Mutations in an antibody Fv modelled against human Thy-1

The starting design was an antibody Fv that sat against strands and adjoining loops of the Ig-like V-type domain of human Thy-1 membrane glycoprotein. All structures and binding effects were computed, and none was measured.

Target: QKVTSLTACLVDQSLRLDCRHENTSSSPIQYEFSLTRETKKHVLFGTVGVPEHTYRSRTNFTSKYNMKVLYLSAFTSKDEGTYTCALHHSGHSPPISSQNVTVLRDK

Starting design: VH: EVHLVESGGGLVQPGRSLRLSCAASGFTFSSSFMHWVRQAPGKGLEWVSDIDLDGRRSGYADSVKGRFTVSRDNAKNSLYLQMNSLRGEDTAIYYCAKEGGFNSPNANNRMDVWGQGTTVTVSS VL: DIQMTQSPILLSASVGDRVTITCRASQSIGHELNWYQQRTNGSPRLLIYAADRLQSGVPSRFSGSGSGTDFTLTINSLQPDDEADYYCQQSADDITYTFGAGTRLEIK

Predicted structure:
Amino acid sequence: QKVTSLTACLVDQSLRLDCRHENTSSSPIQYEFSLTRETKKHVLFGTVGVPEHTYRSRTNFTSKYNMKVLYLSAFTSKDEGTYTCALHHSGHSPPISSQNVTVLRDK
Amino acid sequence: EVHLVESGGGLVQPGRSLRLSCAASGFTFSSSFMHWVRQAPGKGLEWVSDIDLDGRRSGYADSVKGRFTVSRDNAKNSLYLQMNSLRGEDTAIYYCAKEGGFNSPNANNRMDVWGQGTTVTVSS
Amino acid sequence: DIQMTQSPILLSASVGDRVTITCRASQSIGHELNWYQQRTNGSPRLLIYAADRLQSGVPSRFSGSGSGTDFTLTINSLQPDDEADYYCQQSADDITYTFGAGTRLEIK
Repeated sequence: QKVTSLTACLVDQSLRLDCRHENTSSSPIQYEFSLTRETKKHVLFGTVGVPEHTYRSRTNFTSKYNMKVLYLSAFTSKDEGTYTCALHHSGHSPPISSQNVTVLRDK
Repeated sequence: EVHLVESGGGLVQPGRSLRLSCAASGFTFSSSFMHWVRQAPGKGLEWVSDIDLDGRRSGYADSVKGRFTVSRDNAKNSLYLQMNSLRGEDTAIYYCAKEGGFNSPNANNRMDVWGQGTTVTVSS
Repeated sequence: DIQMTQSPILLSASVGDRVTITCRASQSIGHELNWYQQRTNGSPRLLIYAADRLQSGVPSRFSGSGSGTDFTLTINSLQPDDEADYYCQQSADDITYTFGAGTRLEIK
């Protein structure tokens, strides 16, 4: 129920985001990956907000135990920004925990 | 080609134990999450258990927690299910299934290859 | 647990028909929904993953749609070999991996 880290790396032409979190023994938890650029939030993937259409074909997701992994293919400078992994309780709007990481390709 | 072959099913009395095996070939076994899924006669599919790449973490359906133990031997490309304290409701065909590669941009939580199953019958 | 409700339970159709099978989740699962086919005496076979992505080797007459709580499997030109049971399965909750109860498709 708590995000313990969010890390990013490039795998070929894809950004890989690793969202590590504590194990929960309660109801299924909801999650959301987003990108913030120029103060605007873009939902990439998850069970909370509606992912923006342009990311549907570019994202792949897997989750195991304490780690949620999102791949964003064809990463370019237009995808630079601050990425957030957020966890939510079922039926709740505000996140219960989140972490972020800033991604700049050549820096 | 990817193949999964289950074995070890049979007729057992309630309260007894049975060990299922799943032999894997045609892929890098140590790079795939593995699952057990069962199907009672005339019923639908029920997820039973999964296990991570090195076998250190595993998950179980509530109906089998404490009675079943999943394990793997990556050197032998084998997945196992130890079933203790068997009950009539454990009667089913047991399938092993492979998940798509975890460390790949095409990763997704799906069971993309299944074995043909092994039948377990628990009867007095 | 996330409950998965399939409908219909039984579907009867003819070769060439377009058929749809629906699956509803008890809470949002985003796009984390897979569809499996199981022919009589056969093992399950993955058809669709991530709600709308076609598994390699599956004919393009199969398609999936939906997101959130409501999902549909469509078969556009029904073939005799499509007679089977069909199951949806959520993968958003990696603790339970809940399957729907199944839809039996019979060919007249």

Each chain is numbered sequentially, and residues without a VH or VL label belong to Thy-1. VH Phe33 and CDR-H2 gathered around Lys64 and Tyr65, with VH Asp50 and VH Glu99 forming salt bridges to the lysine. CDR-H3 lay across the strands bearing Thr62, Val69 and Tyr71. CDR-L1 covered Phe45 and Phe61, CDR-L2 met Arg56, and CDR-L3 reached Pro28 and Ser63. Each mutant was compared with its parent, the best design up to that point.

Model output for VH Phe33 to Ile, VH Ser104 to Pro and VL Arg53 to Lys showed greatly impaired binding. VH Ile33 still met Lys64 but no longer reached Tyr65. Proline, which has no amide hydrogen, lost the backbone hydrogen bond to Tyr71, and VL Lys53 lost the bond to the Arg56 backbone. The VH Asp50 salt bridge also disappeared, so several losses may have added up.

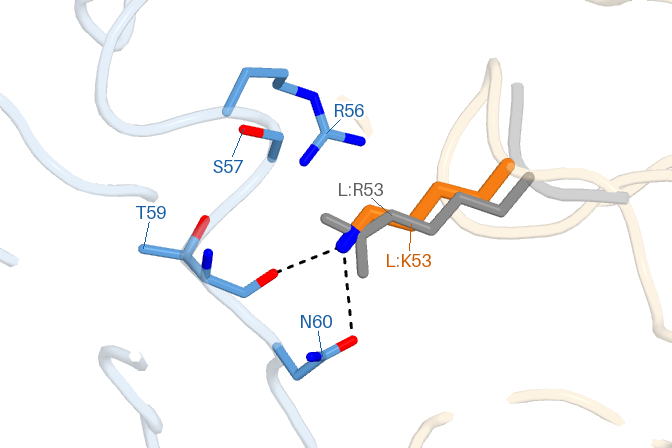
VL Arg53 to Lys beside Arg56, Thr59 and Asn60, with the old side chain gray, the new one orange and target residues blue. Dashes in these pictures mark polar contacts in a single prediction; only those that persist from model to model count as bonds in the text.

If VH Asn106 were changed to Phe and VL Gly30 to Asn, binding would probably be severely compromised. Both positions had only grazed the target. VH Phe106 now rested on Asn60, while VL Asn30 met Phe45 and bonded to the Gly46 backbone. However, VL Ser28 lost its hydrogen bonds to Gln30 and Thr47, suggesting that a side chain in place of glycine disturbed CDR-L1.

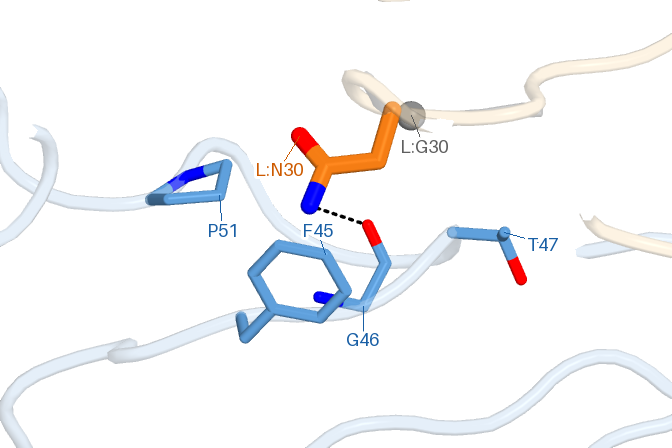
VL Gly30 to Asn near Phe45, Gly46 and Thr47.

VH Phe102 to Leu with VL Ala50 to Val was predicted to make the binder less potent. The phenyl ring had spread over Thr62, Lys64, Met67 and Val69, whereas leucine found no lasting contact, and neighbouring VH Asn103 let go of Arg16. VL Val50 preserved the backbone bond to Arg56, leaving the lost ring as the likelier cause.

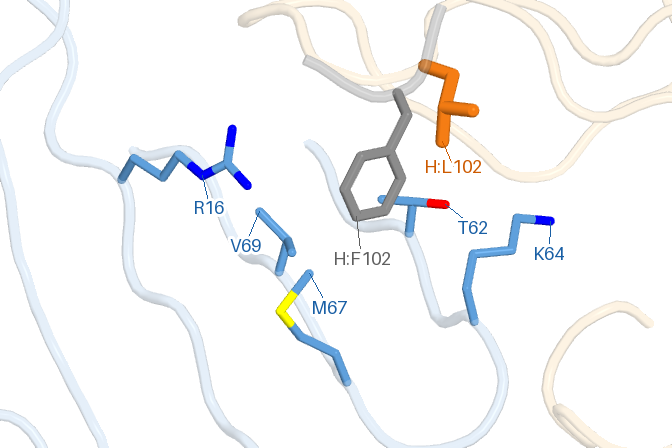
VH Phe102 to Leu beside Thr62, Lys64, Met67 and Val69.

For VH Asn108 to Ser with VL His31 to Tyr, the model indicated improved binding. Serine gave up a hydrogen bond to the Phe61 backbone. The histidine had leaned only on Arg56, but the larger tyrosine also reached Phe45 and Pro51, plausibly burying more nonpolar surface. Neither mutation was tested alone, and both were carried into the new parent.

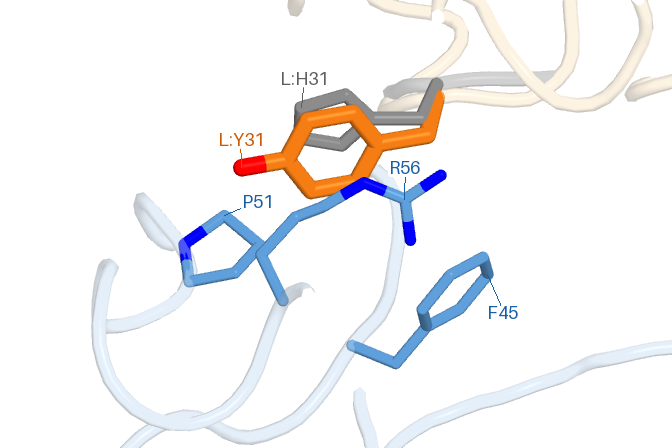
VL His31 to Tyr beside Phe45, Pro51 and Arg56.

Were VH Asp52 changed to Gln and VH Asn109 to Trp, binding would probably be about the same. Glutamine reproduced the contacts with Tyr65, including a backbone bond that needed no particular side chain. Tryptophan lost the hydrogen bonds to Thr62 and Ser63, but stayed against Thr62 and paired its backbone with that of Phe61, apparently an even exchange. The parent was retained.

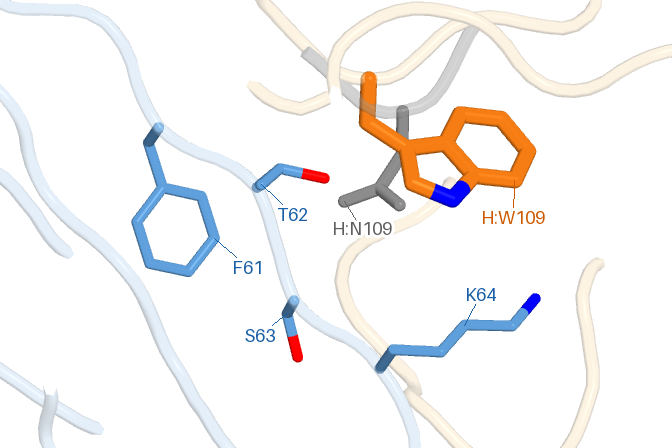
VH Asn109 to Trp beside Phe61, Thr62 and Ser63.

VH Asn106 to Gln with VH Ser108 to Tyr left the binder about equally potent in the predictions. Glutamine, like asparagine, only brushed Asn60. Where serine had made little contact, tyrosine lay against Phe45, Asn60 and Phe61 and hydrogen-bonded to Arg56 and the Phe61 backbone. The contacts did not explain why this brought no gain, and neither mutation was kept.

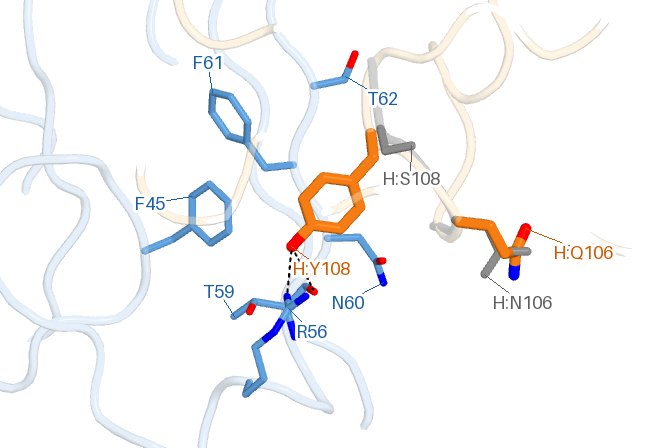
VH Ser108 to Tyr and VH Asn106 to Gln near Phe45, Arg56, Asn60 and Phe61.

Modelling of VH Glu99 to Met with VL Glu32 to Ile gave improved binding. Methionine surrendered a salt bridge and scarcely reached Lys64. Isoleucine lost a hydrogen bond to Thy-1 Tyr31 but remained against that ring, Phe45 and Phe61. Burying a carboxylate among aromatic rings carries a desolvation cost, which a hydrocarbon side chain may have relieved. VH Phe102 also gained a backbone bond to Arg16. This mutant became the parent.

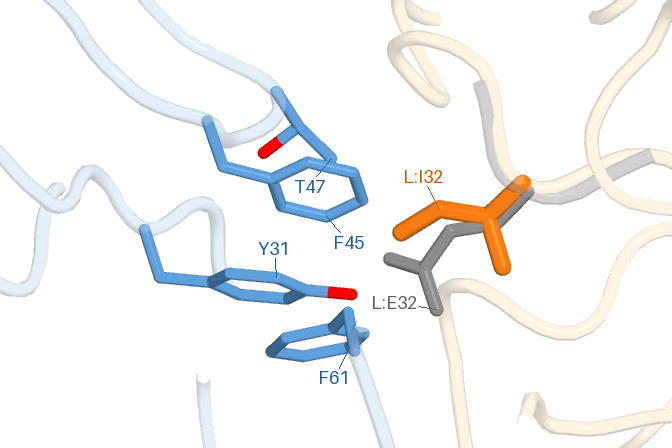
VL Glu32 to Ile beside Thy-1 Tyr31, Phe45 and Phe61.

With VH Gly100 changed to Met, VL Ser28 to Asn and VL Ile29 to Arg, binding would probably be compromised. VH Met100 lost the glancing contact with Thr62, and VL Arg29 stayed as marginal to Thr47 as isoleucine had been. VL Asn28 held the Thr47 backbone but not Gln30, while VL Ile2 left Pro28. The larger side chains may have unsettled their loops while adding nothing at the interface.

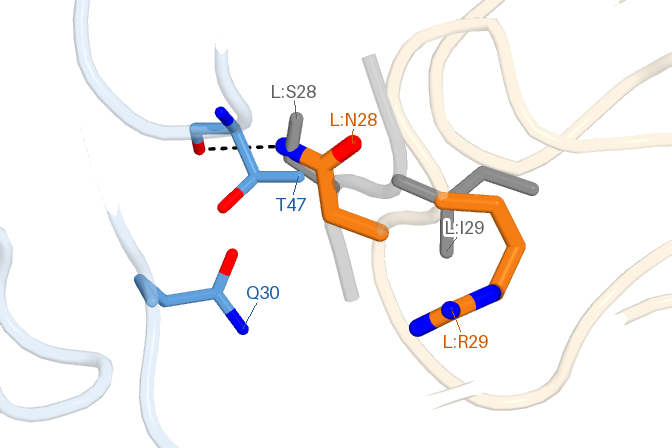
VL Ser28 to Asn and VL Ile29 to Arg near Gln30 and Thr47.

VH Asn109 to Leu with VL Asp94 to Glu was expected to render the binder far less potent. Leucine left Thr62 and Ser63 for Phe61. The aspartate had hydrogen-bonded to Ser63 and the Lys64 backbone, and the longer glutamate traded these bonds for a salt bridge with Lys68. CDR-H2 also lost bonds to Tyr65. Releasing Ser63 from both chains at once may have loosened this whole segment.

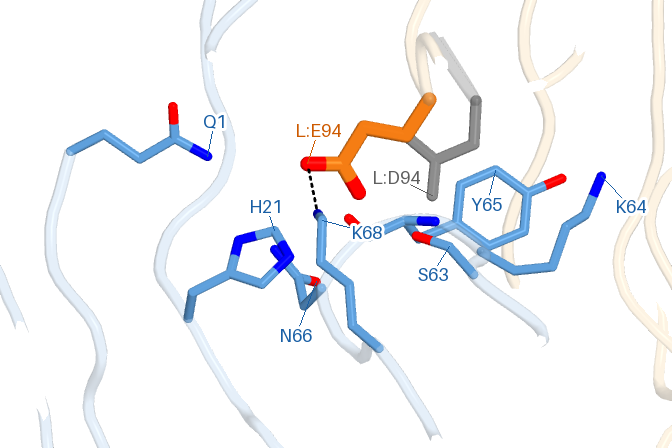
VL Asp94 to Glu near Ser63, Lys64 and Lys68.

The computed result for VH Leu53 to Ile, VH Arg56 to Lys and VL Thr96 to Ile was improved binding. None of these positions made persistent contact with Thy-1 before or after, so any effect was presumably indirect. Elsewhere, VH Met99 settled against Lys64, VH Ser108 bonded to Asn60 and VL Asp94 gained a salt bridge to Lys68, although VH Pro105 and VL Tyr97 lost hydrogen bonds. All three mutations passed into the parent.

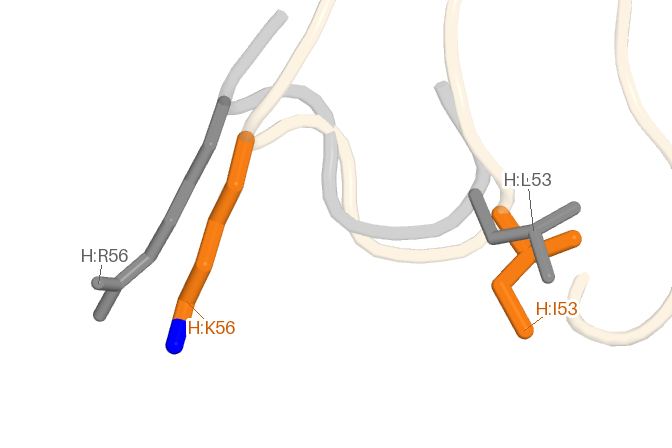
VH Leu53 to Ile and VH Arg56 to Lys, with no target residue near enough to be drawn.

If VH Arg57 were changed to Asn and VL Ile32 back to Glu, binding would probably be weakened. Asparagine stayed against Tyr65, now bonding through its own backbone. Glutamate recovered its hydrogen bond to Thy-1 Tyr31 but no longer packed against the ring, and VL Ala92 lost its bond to the same residue. This was consistent with a nonpolar preference in the aromatic patch, although the VH mutation could have contributed.

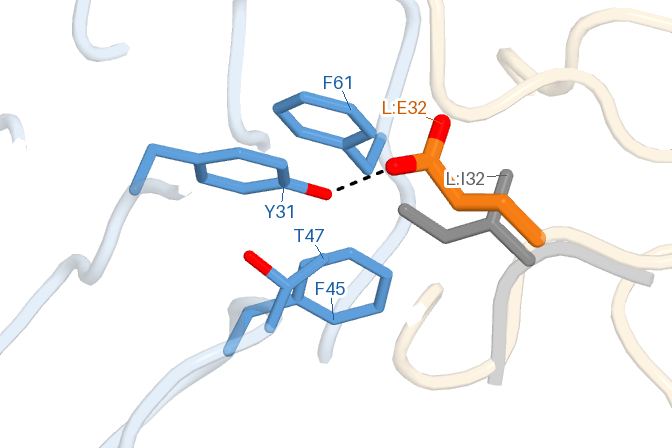
VL Ile32 to Glu beside Thy-1 Tyr31, Phe45 and Phe61.

VH Asn106 to Met with VH Asn109 to Gly made the binder much less potent in the model. Glycine abandoned Thr62 and Ser63. Methionine moved from the fringe of Asn60 onto Lys64, Met67 and Val69, the surface VH Phe102 had occupied in the parent, while that ring picked up Asn60 and Tyr71. CDR-H3 thus appeared to have rearranged, perhaps through a flexible glycine and a competing hydrophobic side chain.

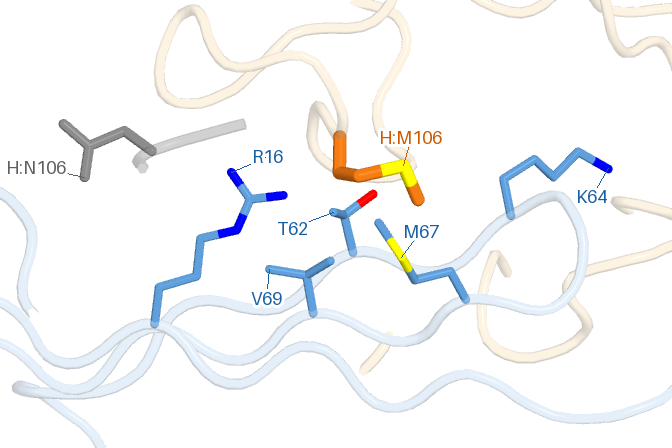
VH Asn106 to Met near Lys64, Met67 and Val69, with the old binder laid onto the new pose.

Model output for VH Ser58 to Trp with VL Ile32 to Gly indicated impaired binding. Tryptophan, like serine, merely skirted Tyr65. Glycine withdrew from Thy-1 Tyr31, Phe45 and Phe61 altogether, suggesting that this patch needed to be filled and that the absence of charge was not enough.

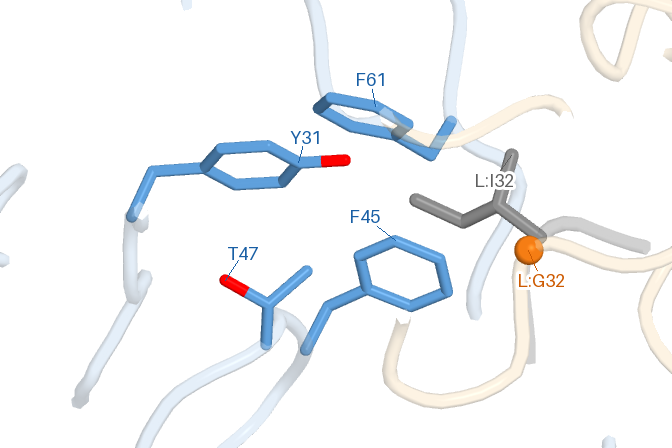
VL Ile32 to Gly beside Thy-1 Tyr31, Phe45 and Phe61.

Changing VL Tyr31 to Trp and VL Ile32 to Glu would probably compromise binding. The indole kept Pro51 and Arg56 and added Phe45, which the tyrosine no longer contacted in this parent. Glutamate remained against Phe45 and Phe61 but neither packed against nor bonded to Thy-1 Tyr31. The larger ring apparently did not compensate for returning a charge to the patch.

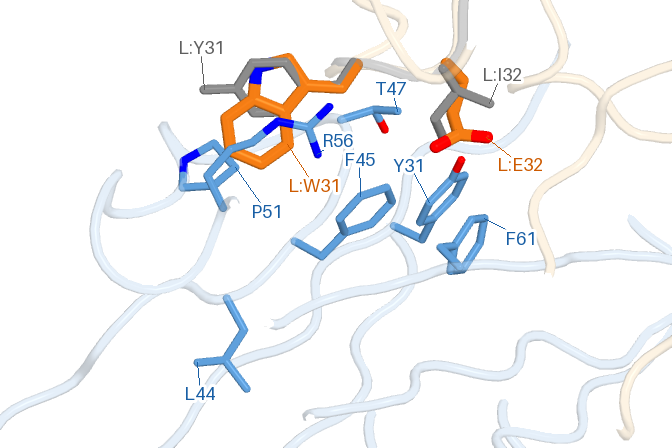
VL Ile32 to Glu and VL Tyr31 to Trp beside Thy-1 Tyr31, Phe45, Pro51, Arg56 and Phe61.

VH Ser58 to Asn with VH Asn109 to Val was predicted to leave the binder about as potent as before. VH Asn58 remained peripheral to Tyr65. Valine lost Ser63 but, like tryptophan earlier, kept Thr62 and formed a backbone bond with Phe61. Leucine and glycine had both lost Thr62, so holding that residue may have mattered more than polarity. The parent was unchanged.

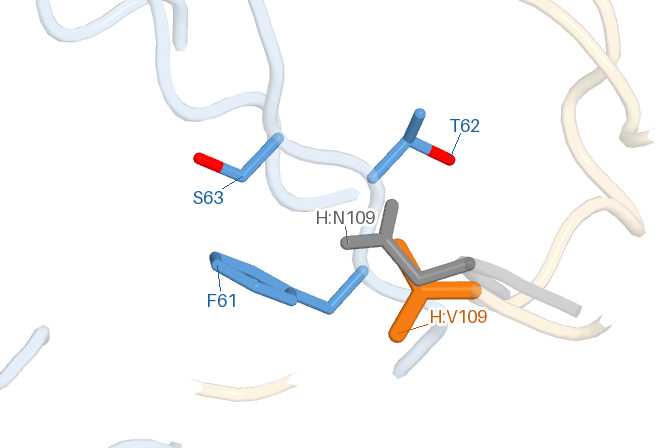
VH Asn109 to Val beside Phe61, Thr62 and Ser63.

For VH Pro105 to His with VL Asp94 to His, the model gave impaired binding. VH His105 preserved the contact with Tyr71 and added a backbone bond to Asn60. VL His94 spread onto His21, Asn23 and Tyr65, but lost the hydrogen bond to Ser63 and the salt bridge to Lys68. The broader contact seemed not to replace a short acidic side chain.

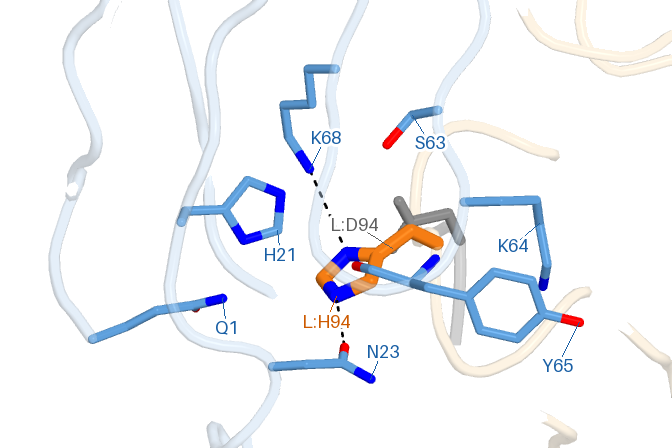
VL Asp94 to His near His21, Asn23, Ser63, Tyr65 and Lys68.

The best design overall carried VH Leu53 to Ile, VH Arg56 to Lys, VH Glu99 to Met, VH Asn108 to Ser, VL His31 to Tyr, VL Glu32 to Ile and VL Thr96 to Ile. Its predicted binding was far better than that of the starting design, and its interface was modelled with confidence.

Final design: VH: EVHLVESGGGLVQPGRSLRLSCAASGFTFSSSFMHWVRQAPGKGLEWVSDIDIDGKRSGYADSVKGRFTVSRDNAKNSLYLQMNSLRGEDTAIYYCAKMGGFNSPNASNRMDVWGQGTTVTVSS VL: DIQMTQSPILLSASVGDRVTITCRASQSIGYILNWYQQRTNGSPRLLIYAADRLQSGVPSRFSGSGSGTDFTLTINSLQPDDEADYYCQQSADDIIYTFGAGTRLEIK

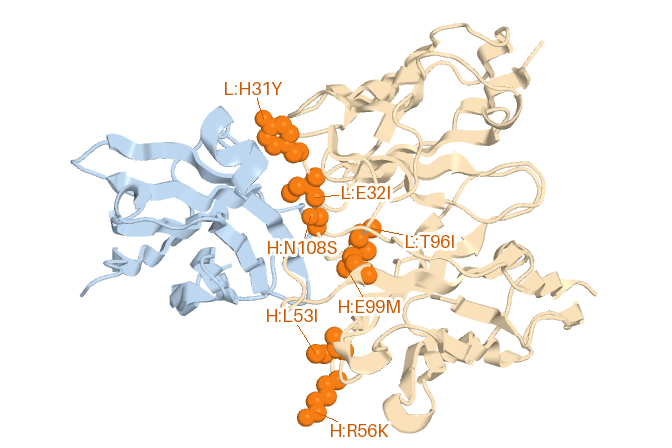
The final complex, with Thy-1 pale blue, the binder pale orange and side chains that differ from the start as orange spheres.

Because mutations always came in combination, the preferences at single positions remain inferences. The predictions favored nonpolar cover for the patches on Thy-1: isoleucine at VL 32 against Thy-1 Tyr31, Phe45 and Phe61, tyrosine at VL 31 over Pro51 and Arg56, and phenylalanine at VH 102 over Met67 and Val69. Around Ser63 to Tyr65, they favored keeping VH Phe33, the VH Asp50 salt bridge and the short carboxylate of VL Asp94, while methionine could replace the acid at VH 99. VL Ser28 and VL Arg53 supplied hydrogen bonds worth preserving. VH 108 accepted serine or tyrosine, and VH 109 accepted asparagine, valine or tryptophan, all of which held Thr62.

The predictions disfavored designs with glutamate or glycine at VL 32, longer or bulkier residues at VL 94, large hydrophobic residues at VH 106, or side chains in place of VL Gly30 and VH Gly100. New contacts were generally a poor exchange when established ones were displaced.